The target, a bacterial damage-inducible protein: MRLILRTSQFKRDVKRLEKRSKDLGKLKDIFLVLARGEELAQRYSDHLLVGQYKGTRECHIEPDWLLIYERTENELILIRTGSHADLFKS

The starting antibody Fv, numbered sequentially along each chain: VH: QVQLVQSGAEVKKPGASVKVSCKAFGYTNGYSQNHWVRQAPGQGLEWVGWIRAGMGETNYAQKFQGRVTMTRDTSISTAYMELSRLRSDDTAVYYCARDRGGVGWLLIWGQGTMVTVSS VL: DIQMTQSPSSVSASVGDRVTIACRASESLDGYLNWYQQRPGKAPQLLIYATSRLQSGVPSRFSGSGSGTDFTLTINSLQPEDFATYYCQQGDDETLTFGGGTKLEIK

Structure prediction before any mutation:
């Protein structure tokens, strides 16, 4: 099991999703799979990002609910989570 | 595997500005932060601030607000720190460092750039 | 801002000794205390992250512990190459603060 690390922005993202009454159990289930080093089922659309998040990965908890992360042998870094608008609008 | 290479030593007079560069070689991600940390001769480490590689957002230590500007050019994987209105107590080695995935630990360090401010 | 106080500022010890360096934060930390080693004339290097995890390639004689405001770095069986200055650092993805450093001198 990898050490799970959260950015400060990820913590704020989670608070926002709590206020929107999102089921955070879905998020937890997915990042625990990732922390064990397992591959996500294909329905989660796990892939590498380009552009401003280049080098990180994205998966879809729901069609418009994303998790942006980086995973190494020893760590899982939870970078951002939220809607496409939340994560790609500056 | 990632390496940070900084520009060469600078000698400046009080009141001038200095701009130090830090080029990254190898893979890093766009959410990582390029930090700047300085060390005056015989002194400890002092954090100056960071710029996020992919997005360009910045955060500066309070002490440097108004005198420091951090920029980057993603096309050449290079970050810059410019410090203005230099004074003798700005004499230090300036390090760039890249954090681990945006969590604030400084995994990769450049070799340092000596900036000397003297009249 | 969170202030970090390191003690001692310097310590002399012999090869084979056990050395403990303390770092105290002005307020409780949430798990991101790190330690760096800086050898003379070199850039700092990450030694320990997340309070107790050894960076890759760091010998097992180094260990970190602590919680809340009080943290320690321990070197068991001190070696000549451990002559260096050690810095603790707190921070997240917003701001960072270093301790004042501890210079370790080998007798």
């Amino acid at each position: 099991m990898r050490l799970i690390l959260r950015t400060s922005q990820f913590k704020r993202d989670v608070k926002r999703l709590e206020k929107r009454s999102k089921d955070l159990g879905k998020l937890k289930d997915i990042f625990l799979v990732l922390a064990r080093g397992e591959e996500l089922a294909q329905r989660y659309s796990d892939h590498l990002l380009v552009g401003q998040y280049k080098g990180t990965r994205e998966c879809h908890i729901e069609p418009d609910w994303l998790l942006i992360y980086e995973r190494t042998e020893n760590e899982l870094i939870l970078i951002r989570t939220g809607s496409h608008a939340d994560l790609f609008k500056s | 595997q990632v390496q940070l290479v900084q520009s060469g030593a600078e000698v400046k007079k009080p009141g001038a500005s200095v701009k130090v560069s830090c080029k990254a070689f190898g893979y890093t991600n766009g959410y990582s932060q390029n930090h700047w940390v300085r060390q005056a001769p015989g002194q400890g480490l002092e954090w100056v601030g960071w710029i996020r590689a992919g997005m360009g957002e910045t955060n500066y230590a309070q002490k440097f607000q108004g005198r420091v500007t951090m920029t980057r050019d993603t096309s050449i994987s290079t970050a810059y720190m410019e410090l203005s209105r230099l004074r003798s107590d700005d004499t230090a080695v300036y390090y760039c460092a890249r954090d681990r995935g945006g969590v604030g630990w400084l995994l990769i360090w450049g070799q340092g750039t000596m900036v000397t401010v003297s009249s | 801002d969170i202030q970090m106080t390191q003690s001692p500022s310097s310590v002399s010890a012999s090869v084979g000794d056990r050395v403990t360096i303390a770092c105290r934060a002005s307020e409780s930390l949430d798990g991101y205390l790190n330690w760096y080693q800086q050898r003379p004339g070199k850039a700092p290097q990450l030694l320990i992250y997340a309070t107790s995890r050894l960076q890759s390639g760091v010998p097992s004689r180094f260990s970190g512990s602590g919680s809340g405001t009080d943290f320690t770095l321990t070197i068991n069986s001190l070696q000549p190459e451990d002559f260096a200055t050690y810095y603790c650092q707190q921070g997240d993805d917003e701001t960072l603060t270093f301790g004042g450093g501890t210079k370790l001198e080998i007798k």

The site centres on target strands carrying L3, L5, I77 and I79, beside acidic E70 and E75. A helix contributes K11 and R12, and a loop presents G51 to T56. Heavy-chain Y31 lies against target T7, Y53, I79 and R80, heavy-chain R100 pairs with both glutamates, and light-chain D30 and E94 meet the basic helix. All structures and binding outcomes here are computed, and none has been measured.

Round 1 makes heavy-chain G101S + light-chain D92Y, and predicted binding improves. Where glycine only grazed the strands, serine hydrogen-bonds to target E70 and rests against I77 and I79, while heavy-chain V103 also reaches target I77. The tyrosine gives up a hydrogen bond to target S8, and light-chain D30 loses its salt bridge, so the serine is the likelier source of the gain. Both substitutions enter the working design.

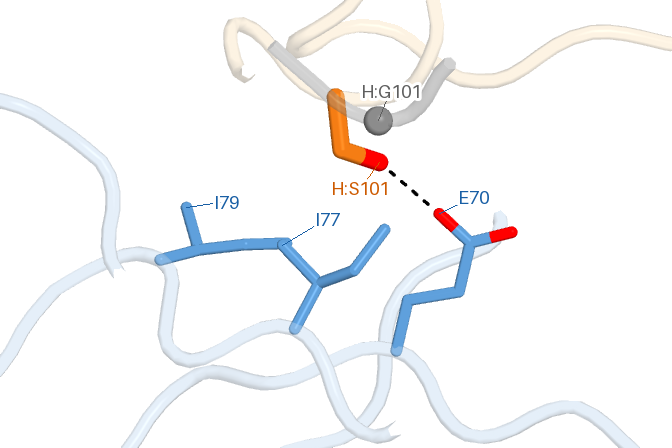
Heavy-chain G101S, with the old residue in gray, the new one in orange and target E70, I77 and I79 in blue. These views use one predicted model apiece and draw its polar contacts as dashes; some don't hold up in repeat predictions, and the text doesn't count them.

With heavy-chain G102L + light-chain Y49H in round 2, binding is expected to fall sharply. The glycine sat close to target T7, and the tyrosine lay against target E75 and hydrogen-bonded to it. The variant cannot be placed reliably on the target, so crowding by leucine and loss of that bond remain conjectures.

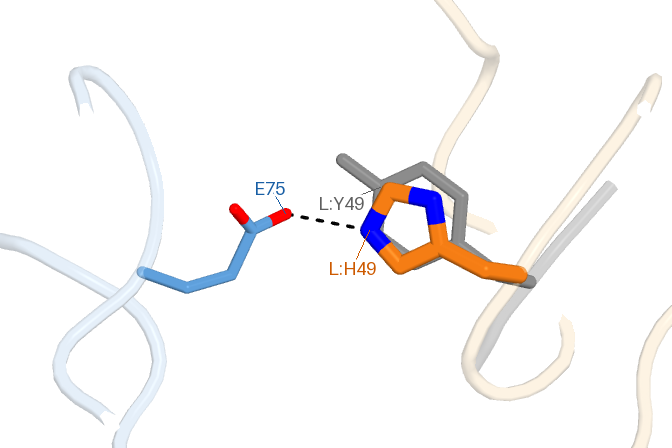
Light-chain Y49H beside target E75.

Round 3's variant, heavy-chain R100Q + light-chain E94L, is modelled as severely impaired. It removes the charges behind salt bridges to target E75 and R12, respectively. That could well destabilize the complex, although the model is too uncertain to show what the new side chains do.

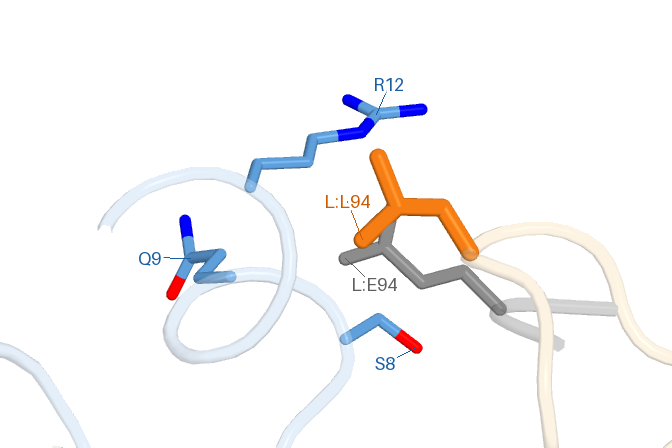
Light-chain E94L with target S8, Q9 and R12.

In round 4, predicted affinity after heavy-chain N29D + M55N and light-chain Y92N + E94I stands below that of the working design. The new asparagines hydrogen-bond to target Q52 and K11. However, heavy-chain D29 loses the bond to target E70, whose charge it now shares, and isoleucine cannot pair with target R12. Those losses probably outweigh the gains.

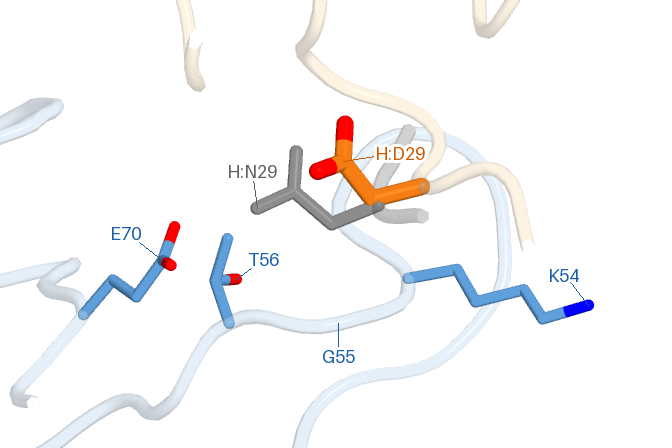
Heavy-chain N29D with target K54, G55, T56 and E70.

In round 5's heavy-chain G30F + light-chain R53L variant, computed recognition of the target is far poorer. Leucine keeps the arginine's contact with target L3. Phenylalanine leans on target Q52 and Y53, but its backbone bonds to Q52 where glycine's bonded to K54, and heavy-chain N29 lets go of target E70. The ring seems to gain its contacts by shifting the loop out of register.

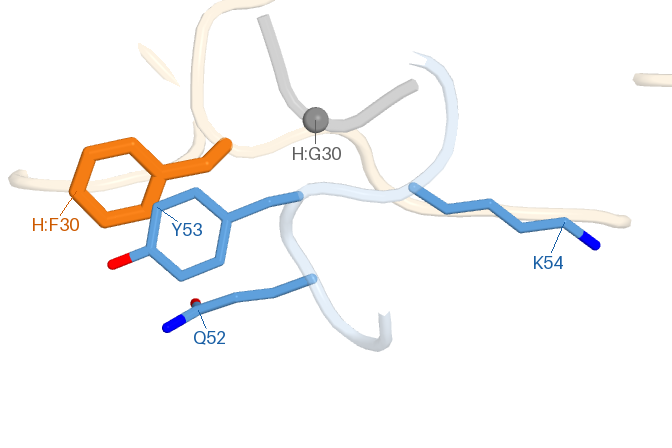
Heavy-chain G30F with target Q52, Y53 and K54.

Round 6 makes heavy-chain N29Q + G54N + M55L + S101P, and predicted binding worsens. Glutamine preserves the bond to target E70, and asparagine engages target Q52 as leucine withdraws from it. Proline has no hydroxyl to offer target E70 and only skims I77 and I79, which plausibly accounts for some of the cost. Heavy-chain Y27 also loses its bond to the backbone of target G55.

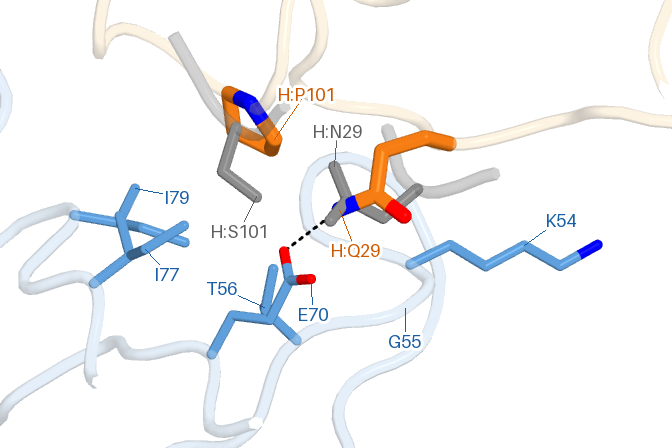
Heavy-chain S101P + N29Q with target K54, G55, T56, E70, I77 and I79.

With heavy-chain G104N + light-chain E94D in round 7, binding is expected to increase. The shorter acid keeps the salt bridge to target R12 while no longer resting on S8. Heavy-chain position 104 makes no lasting contact before or after, though heavy-chain R100 picks up a hydrogen bond to target T72. The contacts explain little of the gain, which may be indirect. Both substitutions are carried forward.

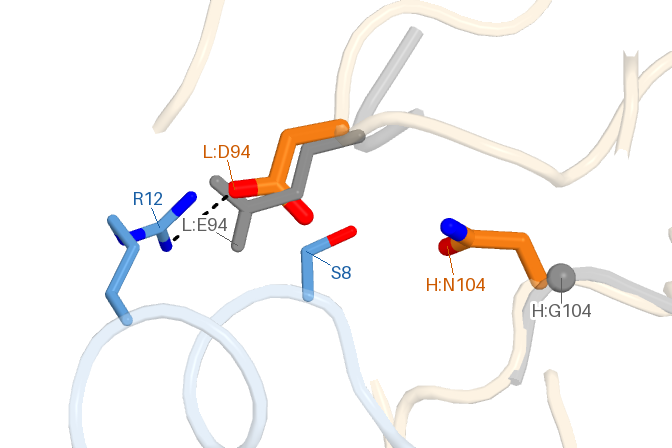
Light-chain E94D + heavy-chain G104N with target S8 and R12.

Round 8's variant, heavy-chain N29H + V103L + W105I with light-chain Y92D, is modelled as improved. Histidine sits on target G55 and bonds to E70, contacts that had loosened for asparagine. Leucine keeps valine's hold on target T7 and I77 and extends to L5, perhaps covering for the tryptophan, whose replacement makes no steady contact.

The restored light-chain D92 only brushes the helix. Light-chain R53 gains a salt bridge to target E75, which becomes the sole partner of heavy-chain R100. All four substitutions join the working design, and none can be credited alone.

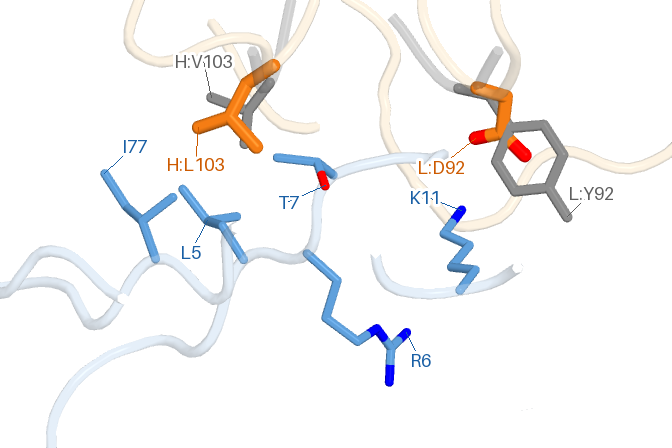
Heavy-chain V103L + light-chain Y92D with target L5, R6, T7, K11 and I77.

In round 9, predicted affinity after heavy-chain G30N + R100H + S101F and light-chain Y32W stands far below that of the working design. Asparagine and phenylalanine both touch more of the target, but polar pairing suffers. Target E75 trades its salt bridges for a hydrogen bond from histidine, target E70 loses its bonds from heavy-chain positions 29 and 101, and tryptophan drops the tyrosine's bond to the target R6 backbone. Covering carboxylates while removing their partners is probably expensive.

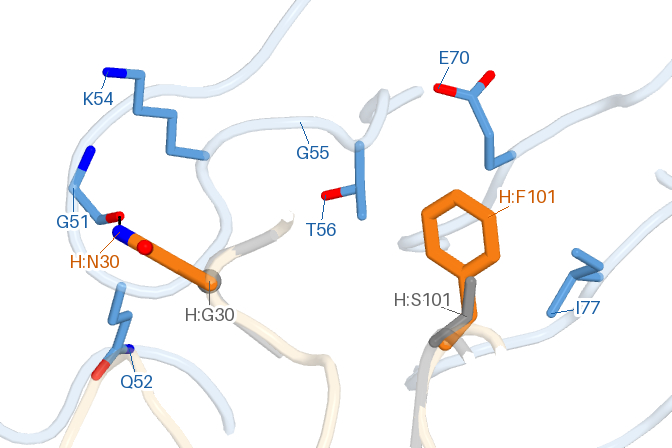
Heavy-chain S101F + G30N with target G51, Q52, K54, G55, T56, E70 and I77.

In round 10's heavy-chain Y27D + M55S + G102N + L103Y variant, computed recognition is much poorer. Heavy-chain positions 27 and 102 make little contact either way, and serine scarcely reaches target Q52, where methionine rested. The new tyrosine lies on target L5 and R6, leaving T7 and I77, which suggests that it does not fit the leucine's space. Heavy-chain Y31 also leaves target T7, and light-chain R53 loses its salt bridge.

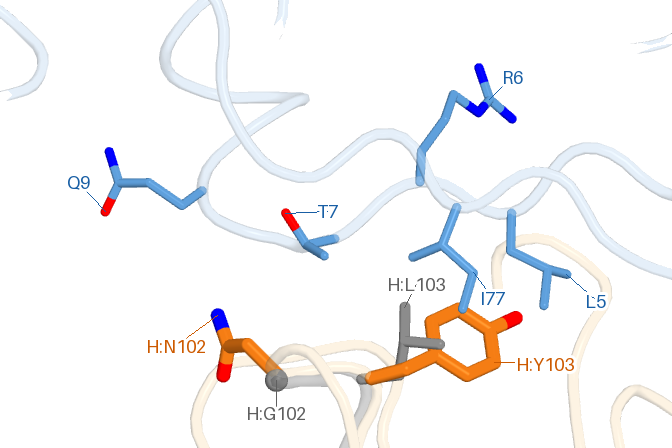
Heavy-chain L103Y + G102N with target L5, R6, T7, Q9 and I77.

Round 11 makes heavy-chain S32A + G54A and light-chain D30E + G31T, and predicted binding roughly holds. Light-chain D30 has by now regained its salt bridge to target K11, and glutamate preserves it. Heavy-chain A54 meets target Q52, light-chain T31 grazes target L5, and heavy-chain A32 stays off the interface. These modest changes appear tolerated but are not kept.

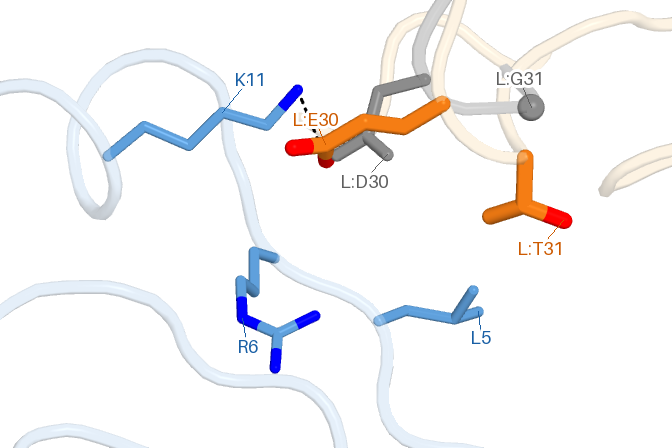
Light-chain D30E + G31T with target L5, R6 and K11.

With heavy-chain Y31T + light-chain R53F in round 12, binding is expected to decrease greatly. Threonine still touches target Y53 and I79 but lacks the ring's reach to T7 and R80. Phenylalanine covers target L3 as arginine did, without the charge for E75. Either loss could contribute.

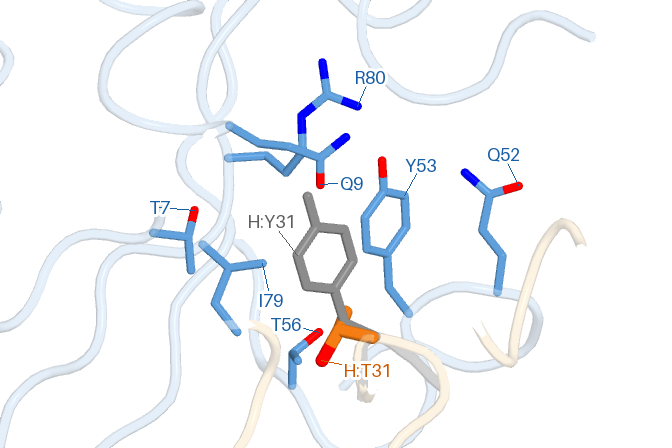
Heavy-chain Y31T among target residues including T7, Y53, I79 and R80.

Round 13's variant, heavy-chain Y31F + R100N, is modelled as strongly impaired. Phenylalanine keeps the tyrosine's contacts apart from target T7, whereas asparagine disengages and forfeits the salt bridge to target E75. Heavy-chain R52 also comes near the like charge of target R80. The missing arginine is the main suspect, though the tyrosine hydroxyl may matter too.

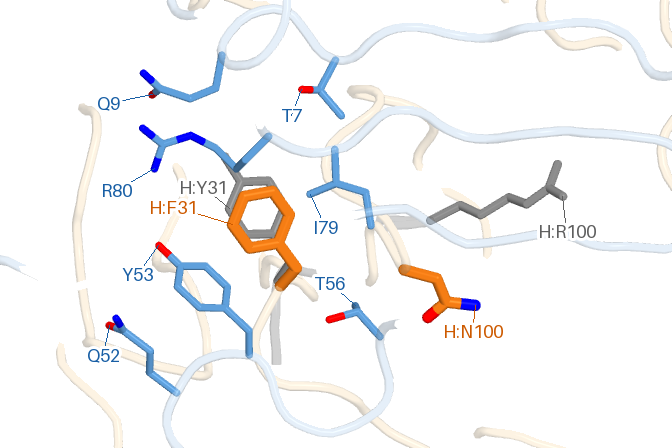
Heavy-chain Y31F + R100N with target residues including T7, Y53, I79 and R80.

In round 14, predicted affinity after heavy-chain G54D + light-chain R53Y stands below that of the working design. Aspartate settles against target Q52, but heavy-chain H29 and Y31 slip off target G55 and T7, respectively. The new tyrosine keeps target L3 and loses the bridge to E75, again suggesting that a ring does only part of this arginine's job.

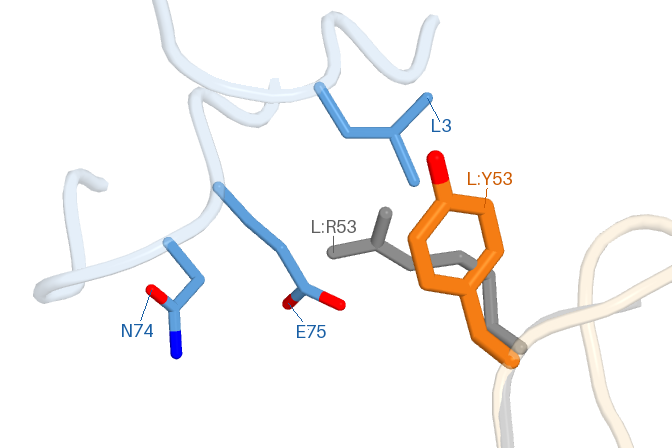
Light-chain R53Y with target L3, N74 and E75.

In round 15's heavy-chain H29F + L103Y variant, computed recognition is far poorer. Phenylalanine cannot hydrogen-bond to target E70 and leaves G55, while tyrosine retains only target L5 of the leucine's partners. Heavy-chain G30 loses its backbone bond and heavy-chain Y31 comes off target T7 and R80, as though the added bulk dislodges their loop.

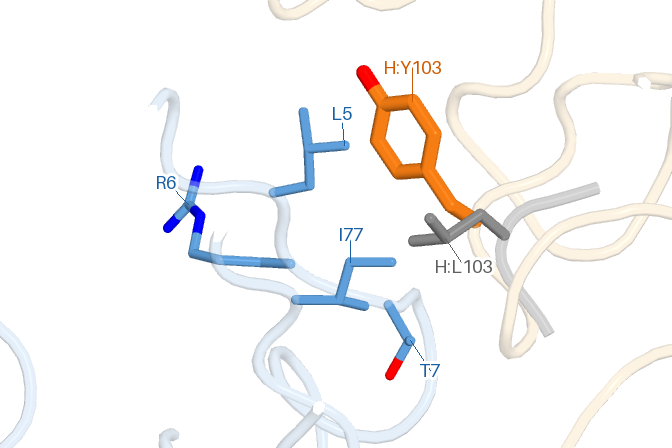
Heavy-chain L103Y with target L5, R6, T7 and I77.

The best design overall is therefore that of round 8, carrying heavy-chain N29H + G101S + V103L + G104N + W105I and light-chain E94D. It is predicted to bind far better than the start, with a confidently modelled interface.

Its sequence: VH: QVQLVQSGAEVKKPGASVKVSCKAFGYTHGYSQNHWVRQAPGQGLEWVGWIRAGMGETNYAQKFQGRVTMTRDTSISTAYMELSRLRSDDTAVYYCARDRSGLNILLIWGQGTMVTVSS VL: DIQMTQSPSSVSASVGDRVTIACRASESLDGYLNWYQQRPGKAPQLLIYATSRLQSGVPSRFSGSGSGTDFTLTINSLQPEDFATYYCQQGDDDTLTFGGGTKLEIK

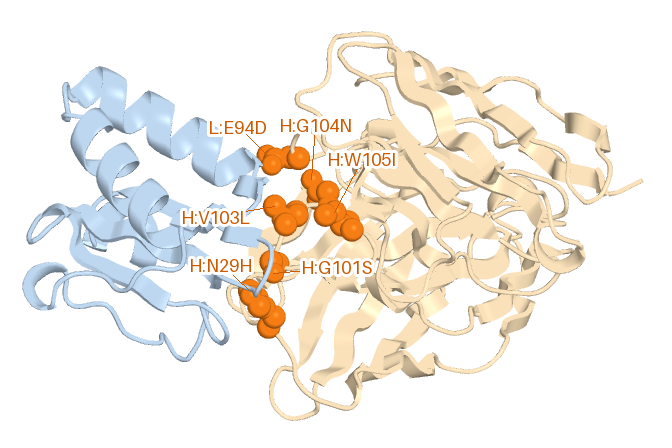
The final complex, with the target in pale blue, the binder in pale orange and side chains that differ from the start as orange spheres.

Since every round combines substitutions, the preferences at single positions are inferences. The predictions favor well-fitted hydrophobic cover: heavy-chain Y31 across target T7, Y53, I79 and R80, an aliphatic heavy-chain L103 over target L5, T7 and I77, and light-chain Y32 on target L5 with a bond to the R6 backbone. Around that cover, they favor partners for the target's charges. Target E70 takes compact hydrogen-bond donors such as heavy-chain H29 and S101, and target E75 takes heavy-chain R100 with light-chain R53 and Y49. Target K11 and R12 take acids at light-chain positions 30 and 94.

The predictions disfavor variants that enlarge heavy-chain G30 or G102, put tyrosine at heavy-chain 103, shrink heavy-chain Y31, or neutralize the residues paired with target E75 and R12. Above all, they argue against adding contact at the expense of the polar bonds to the target's two glutamates.